# Reshaping a minibinder against adenosylmethionine decarboxylase

The starting design is a 67-residue helical minibinder that lays its first two helices against adenosylmethionine decarboxylase from the Cyanobacteriota/Melainabacteria group. Every structure and binding outcome described here is computed, and none is measured.

Target sequence: MLTDLQYGFGPHLMLDLYGCPKEKLSDLNFVLDILDNLPDKIGMTKISPPHVFQYNGKGKKNWGVSGVVLISESHISIHTFPENNHAFIDIFSCKEFDTNFARDELVSLFQAGRHQEMVKNRGAEFPQNVREVTDIVHQERLEHVRV

Starting binder: GREEIERLLVEMALIMSLDPEKMDKYDAAMAAGIDNLAKGEYEVNGVKKTEEEYAEYLRELIREMKQ

Co-folded model of the target and the binder:
């Protein structure tokens, strides 16, 4: 019952952007502006300002920008990998939003040369289909993140 | 305060966004936390918590996530 009230009522958009200019991917203010403005464009209400910072991982080339904005019972995250010209974005929502618009907007903002997307529909009315799609997306995310 | 809980929820979201298995495991706790933050009233499993008690609960979840 808690999952029906809080979880699984809207799409989760998982978006990978490739061939993005390194300058955009390294720009903390650019990522912050996206997180600050995107929620309104998709009908979501921020509950706090965005949080954006540079991360540094293992190795000279493993760095980038990470950001999150909390929205009503959900969140949006952006992680960039400037040395790989790659960003991945997750929009987790408990209500419907236009995933095609969100994708097109982000592709344009980051000037991506190509993209891959996955949308999980997490409705209580179709739990078997949601579980199957969820498993597929989680496997692709695990392989991508670990590489 | 509210700002500390906000930062802890942001940290949880960052960890979850990088690991789909943790996304599934902690999604309900994250959603509840966001709702609690918006209301300014905190509870865990029906038990009312002070802001400081709730912040400590979130810190424990984060420690679990990082294992």
């Amino acid at each position: 019952m808690l999952t029906d009230l809080q979880y699984g009522f809207g799409p989760h958009l998982m978006l990978d952007l490739y061939g993005c200019p390194k300058e955009k991917l390294s720009d903390l203010n650019f990522v912050l502006d996206i997180l600050d403005n995107l929620p309104d464009k998709i009908g979501m209400t921020k509950i706090s300002p965005p949080h954006v910072f540079q991360y540094n991982g293992k190795g000279k080339k493993n760095w980038g920008v990470s950001g999150v904005v909390l929205i009503s019972e959900s969140h949006i995250s952006i992680h960039t990998f400037p040395e790989n010209n790659h960003a991945f974005i997750d929009i987790f929502s408990c209500k419907e939003f236009d995933t095609n618009f969100a994708r097109d907007e982000l592709v344009s903002l980051f000037q991506a040369g190509r993209h891959q997307e996955m949308v999980k529909n997490r409705g209580a009315e179709f739990p078997q289909n949601v579980r199957e799609v969820t498993d597929i997306v989680h496997q692709e995310r695990l392989e991508h993140v670990r590489v | 305060g509210r700002e500390e809980i906000e930062r802890l929820l942001v940290e949880m979201a960052l960890i979850m966004s990088l690991d789909p298995e943790k996304m599934d495991k902690y999604d309900a706790a994250m959603a509840a936390g966001i709702d609690n933050l918006a209301k300014g009233e905190y509870e865990v499993n029906g038990v009312k918590k002070t802001e400081e008690e709730y912040a400590e609960y979130l810190r424990e979840l984060i420690r679990e996530m990082k294992q």

Helix 1 lies across the target's β-strands. Its Glu6 hydrogen-bonds to target His51, Val10 and Leu14 cover a largely nonpolar patch including Phe53, Val68 and Leu70, Ala13 rests on His75, and Ser17 and Leu18 meet His79. On helix 2, Asp24 forms a salt bridge with target Arg122, Ile34 fits against the loops bearing Ile47, Glu73 and Ser74, and Asp35 sits near the like-charged Glu73.

## 1. V10A + L18V + D19L

Binder Val10 touches target His51, Val68 and Leu70, and Leu18 leans on His79. Asp19, in a loop, has no consistent partner. With these swaps, predicted affinity falls, and no reliable binding arrangement emerges. Shortening Val10 and Leu18 may remove useful packing, though the swaps cannot be judged separately.

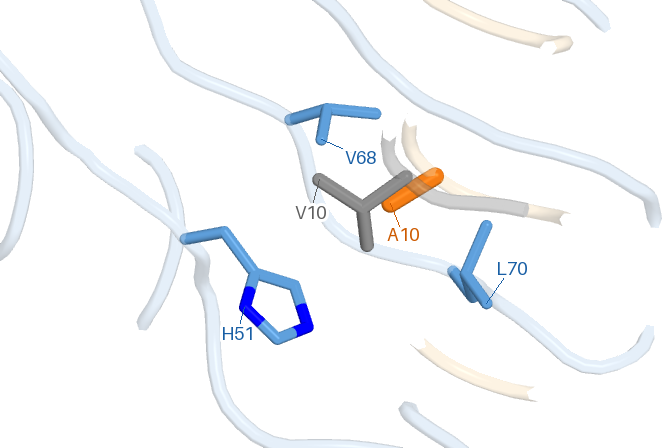
V10A beside target His51, Val68 and Leu70, with the old side chain in gray, the new one in orange and target residues in blue. These views use one predicted model apiece and draw its polar contacts as dashes; the text follows the consensus of the predictions, so the two can differ.

## 2. E6R

Binder Glu6 lies against target Ser48 and hydrogen-bonds to His51. The variant is predicted to bind more weakly than the start, and its placement becomes uncertain. Arginine is longer and trades an acceptor for a positively charged donor, which probably suits this polar spot poorly.

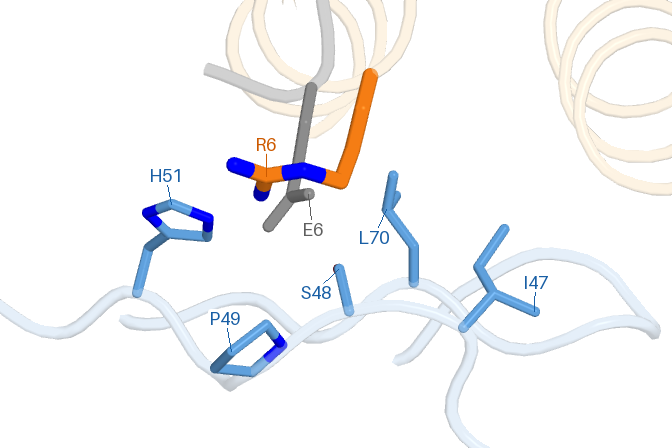
E6R near target Ser48, Pro49 and His51.

## 3. L9M + M23Y + A32Y

Binder Leu9 grazes target Leu70, Met23 grazes His75, and Ala32 has no regular contact. Predicted affinity is essentially unchanged, so the starting design stays.

The binder shifts. Met9 still only brushes Leu70, Tyr23 brushes Leu142, and Tyr32 meets the target's Met1 and Leu2, while helix 1 picks up target Val145 and Val147. Chain ends are often mobile, which may be why contacts there bring no net gain.

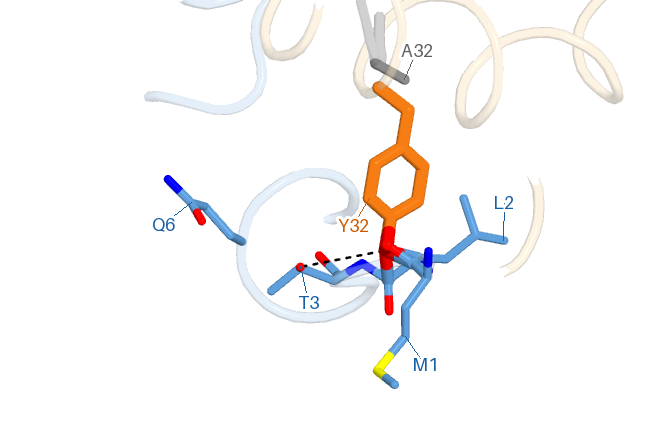
A32Y beside target Met1, Leu2, Thr3 and Gln6.

## 4. L9I

Binder Leu9, on helix 1, makes only glancing contact with target Leu70. This swap is computed to be favorable and gives the best design so far.

Ile9 settles against Leu70 as the binder repositions. Binder Glu6 gains a hydrogen bond to target Ser48, Leu18 reaches Arg141, and Leu37 meets Ile47. The benefit may come as much from this reseating as from isoleucine's own contact.

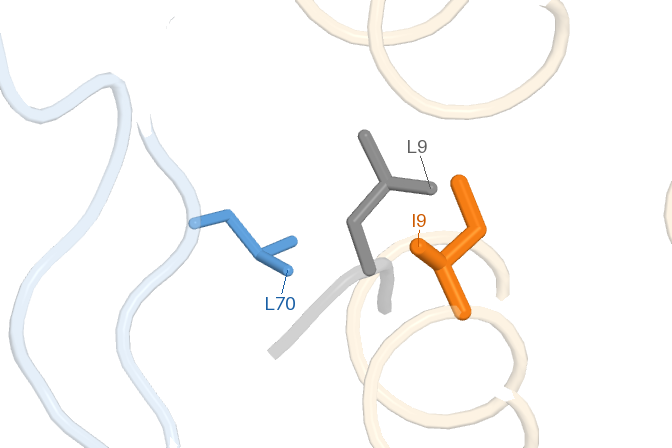
L9I next to target Leu70.

## 5. V10M

Binder Val10 sits among target His51, Val68 and Leu70. Predicted affinity falls sharply relative to the best design so far, and the binder cannot be placed with confidence. Methionine keeps the nonpolar character but is longer, suggesting that this site needs a compact side chain.

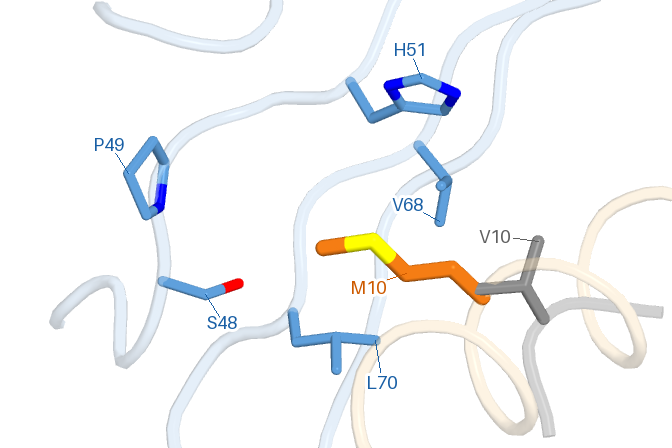
V10M among target His51, Val68 and Leu70.

## 6. E6M + I9A + K66Q

Binder Glu6 hydrogen-bonds to target Ser48 and His51, Ile9 touches Leu70, and Lys66 on helix 3 bonds to the backbone of Val145. The combination is computed to be strongly unfavorable and yields no dependable complex. Methionine lacks glutamate's polar tip and alanine offers little surface to Leu70, so either could contribute, as could the swap at 66.

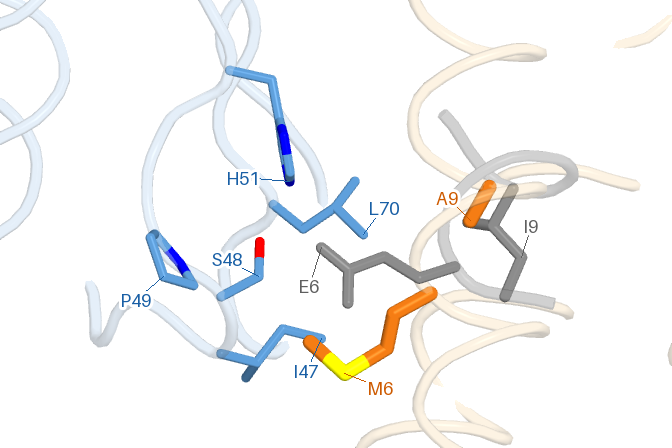
E6M + I9A near target Ser48, His51 and Leu70.

## 7. I9L + P20N + K66R

Binder Ile9 rests on target Leu70, Pro20 at the start of helix 2 has no lasting contact, and Lys66 bonds to the Val145 backbone. This variant is predicted to bind more tightly and becomes the best design so far.

The restored Leu9 now sits properly against Leu70, so that contact does not require isoleucine. Asn20 just reaches target His138, and Arg66 has no steady partner. These contacts do not explain the gain, and all three swaps carry forward together.

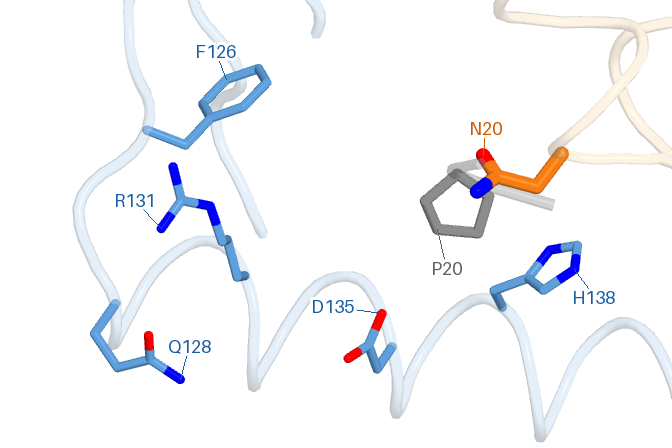
P20N near target Arg131, Asp135 and His138.

## 8. A31I

Binder Ala31, on helix 2, only skims target Glu73. With isoleucine here, predicted affinity falls.

Ile31 reaches target Phe92 and Cys94, and binder Ile34 adds contact with Ser72. On helix 1, however, Glu6 loses its Ser48 hydrogen bond and its packing on His51, and Ala13 leaves Val68. In this background, the added bulk seems to seat one helix at the other's expense.

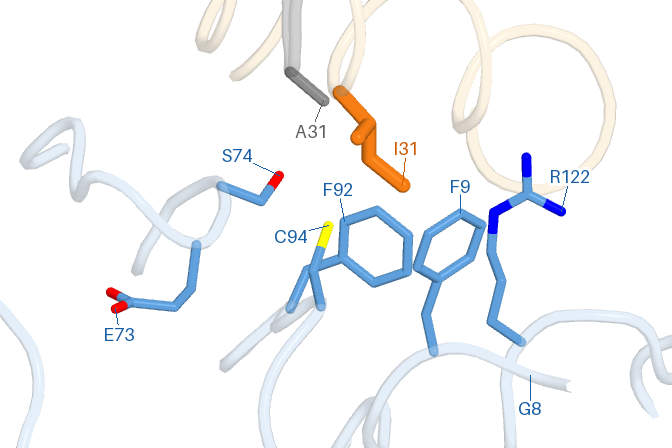
A31I near target Glu73, Phe92 and Cys94.

## 9. S17E + D27P + A31V

Binder Ser17 hydrogen-bonds to target His79, Asp27 touches Phe92 and pairs with Arg122, and Ala31 skims Glu73. The variant is predicted to bind far more weakly.

In a shifted complex, Glu17 bonds to Ser77 and His79 but approaches the target's negatively charged Asp90. Pro27 keeps the Phe92 contact without the salt bridge, although binder Asp24 pairs with Arg122. Val31 makes only light contacts. Charge repulsion and a proline within a helix are both plausible costs.

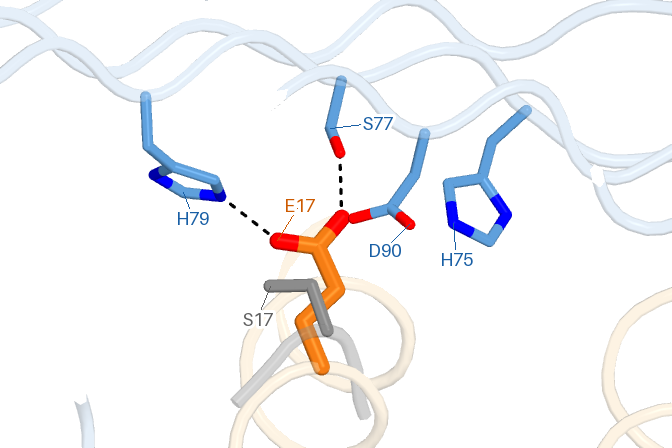
S17E among target His75, Ser77, His79 and Asp90.

## 10. A28R

Binder Ala28, on helix 2, nestles against target Tyr7. The swap is computed to be unfavorable. Arg28 finds no stable partner, and binder Ala38 loses contact with target Ile47. A long, charged side chain apparently cannot reproduce alanine's close fit.

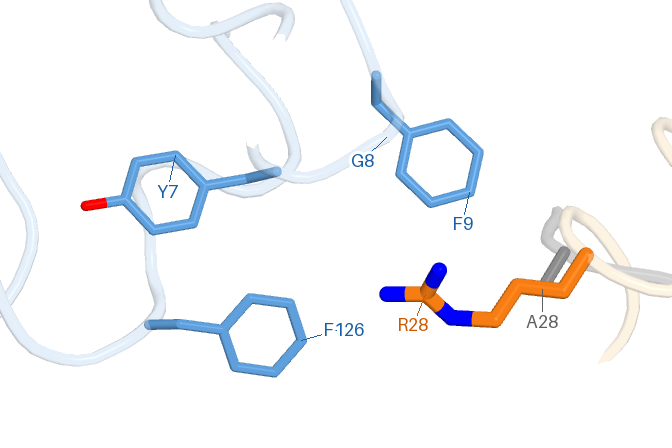
A28R near target Tyr7, Gly8 and Phe9.

## 11. E6F + I34L + D35N

Binder Glu6 bonds to target Ser48 and His51, Ile34 touches Ile47, Leu70, Glu73 and Ser74, and Asp35 lies against the like-charged Glu73. Predicted affinity drops steeply, with no trustworthy placement of the binder. Any relief from neutralizing Asp35 is hidden. The bulky, nonpolar Phe6 is a reasonable suspect, but Leu34 may also fit poorly.

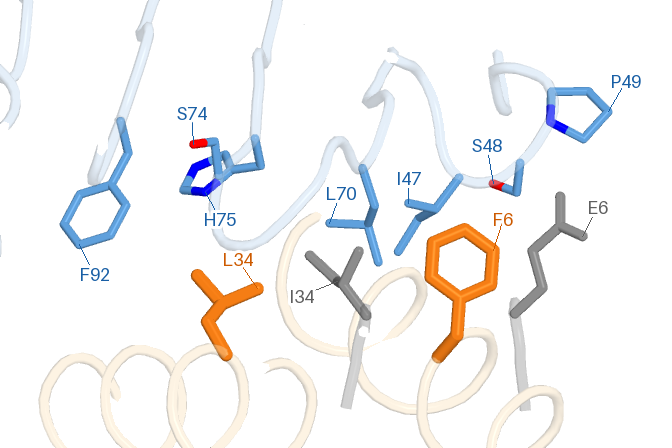
E6F + I34L near target Ile47, Ser48, Leu70 and Ser74.

## 12. S17T

Binder Ser17 offers its hydroxyl to target His79. The threonine variant is predicted to bind much more weakly and has no well-defined bound position. Because the hydroxyl remains, the likely problem is the added methyl group, which may crowd the site or disfavor the helix.

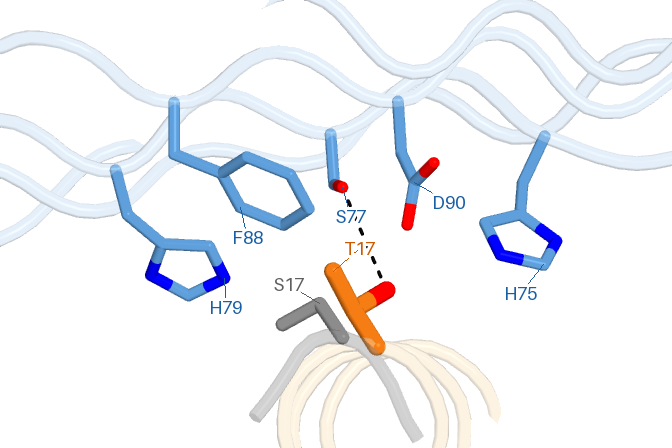
S17T near target His75, Ser77 and His79.

## 13. E6T

Binder Glu6 both touches and hydrogen-bonds to target Ser48 and His51. Computed affinity falls by a wide margin. Thr6 merely brushes those residues and Leu70, while binder Asp27 comes away from target Phe92 and Ala38 from Ile47. Polarity alone appears insufficient without glutamate's reach or charge.

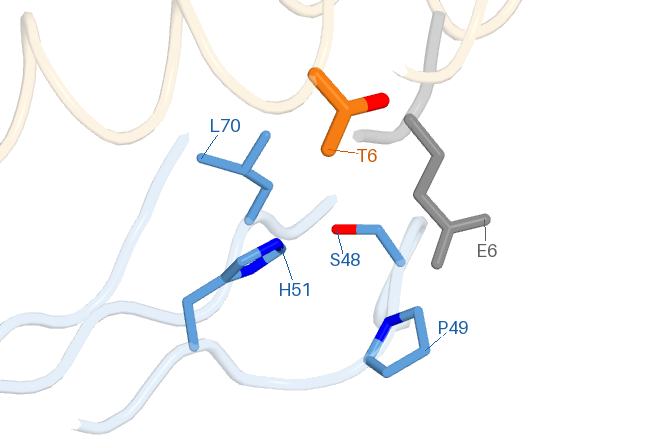
E6T beside target Ser48, His51 and Leu70.

## 14. A28K

Binder Ala28 has target Tyr7 as its packing partner. Lysine here is computed to be highly unfavorable. The binder moves, and Lys28 makes no persistent contact. As with arginine, a long, positive side chain seems ill suited to this close approach.

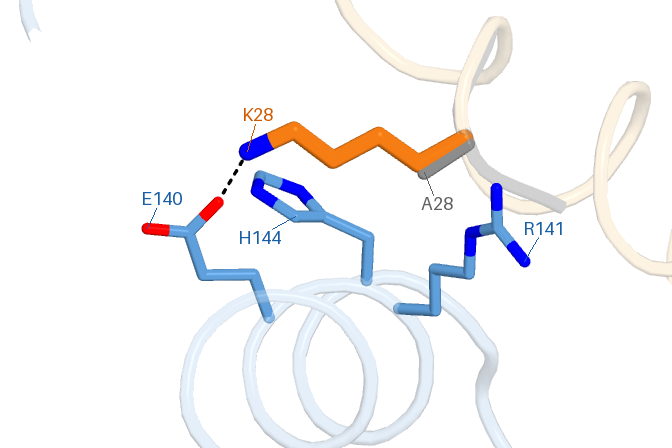
A28K with target Glu140, Arg141 and His144, with the old binder laid onto the new pose.

## 15. S17D + A31V + L37F

Binder Ser17 bonds to target His79, Ala31 skims Glu73, and Leu37 covers Ile47. Together the swaps cause a large fall in predicted affinity.

The binder shifts, and Asp17 exchanges His79 for bonds to His75, Ser77 and Arg141 while sitting close to Asp90. Val31 meets Phe9 and Cys94, Phe37 stays on Ile47, and binder Ala13 leaves Val68. Repulsion from Asp90 may again outweigh new hydrogen bonds, but both acidic variants also carry Val31, so the cause is not isolated.

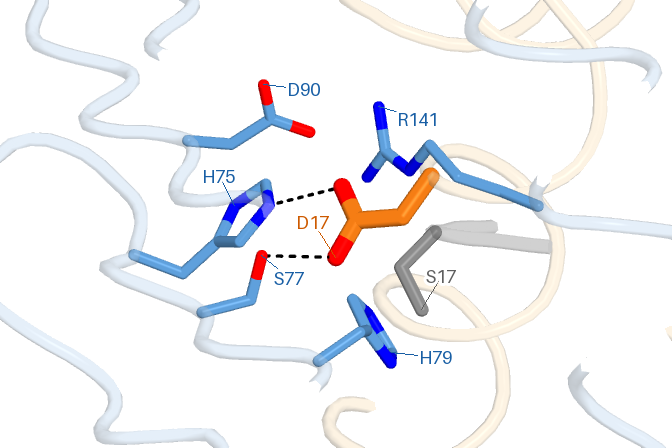
S17D among target His75, Ser77, His79, Asp90 and Arg141.

## 16. V10T + A31I + I34A

Binder Val10 touches target His51, Val68 and Leu70, Ala31 skims Glu73, and Ile34 spans Ile47, Leu70, Glu73 and Ser74. Predicted affinity rises, and all three swaps are kept.

Thr10 retains His51, Ile31 lies against Phe9, Phe92 and Cys94, and Ala34 rests on Ser74. Binder Met23 gains target His75, Asp24 pairs with Arg122, and Ala28 meets Phe9, although Glu6 loses its hydrogen bonds. Since A31I alone is computed to be unfavorable, context matters. Shrinking residue 34, one helical turn away, may let Ile31 settle in, but Thr10 could also contribute.

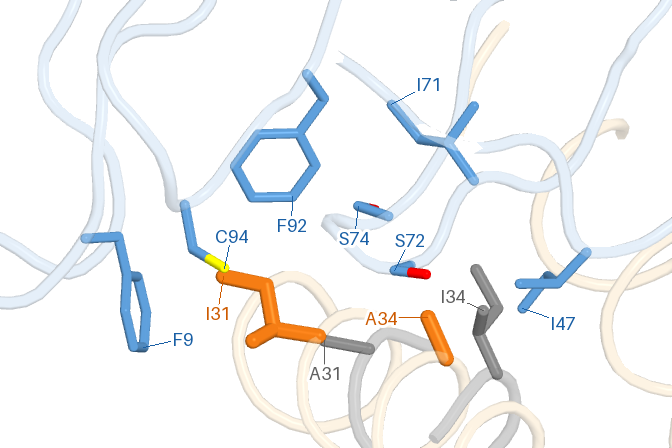
I34A + A31I near target Phe9, Ser74, Phe92 and Cys94.

## The final design

Trial 16 gives the best design overall, differing from the start by V10T + P20N + A31I + I34A + K66R. Its interface is confidently modelled, and it is predicted to bind far more tightly than the start.

Final binder: GREEIERLLTEMALIMSLDNEKMDKYDAAMIAGADNLAKGEYEVNGVKKTEEEYAEYLRELIREMRQ

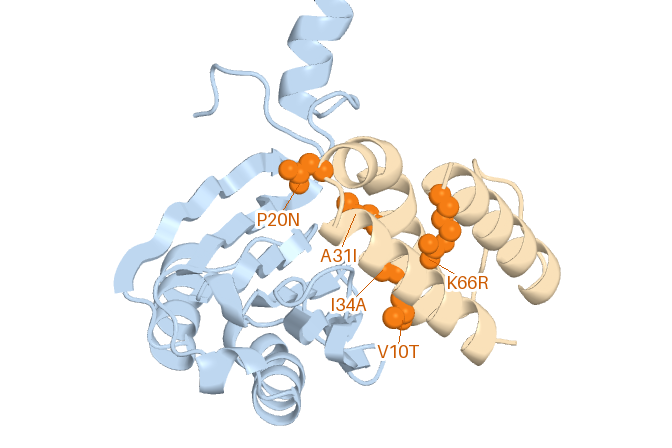
The whole final complex, with the target in pale blue, the binder in pale orange and side chains that differ from the start as orange spheres.

## What this target wants from a binder

Along helix 1, the predictions favor glutamate at binder position 6 beside target Ser48, even though its hydrogen bonds do not persist. They favor leucine or isoleucine at 9, compact valine or threonine at 10 against His51, and serine at 17 bonding to His79. Ala13 on His75, Leu14 on Phe53 and Val68, and Leu18 on His79 complete this face, though none is tested alone.

Along helix 2, the favored design sets Asp24 and Asp27 against target Arg122, with Asp24 also reaching Lys120. A small Ala28 and a larger, nonpolar Ile31 cover Phe9, with Ile31 extending to Phe92 and Cys94, while Leu37 covers Ile47. Isoleucine at 31 is favored only in the company of Ala34 and Thr10.

The predictions argue against replacing Glu6, lengthening residue 10, putting threonine at 17, or placing long positive side chains at 28. Less certainly, they disfavor an acid at 17, near target Asp90. Overall, they favor side chains sized to let both helices sit on the target together.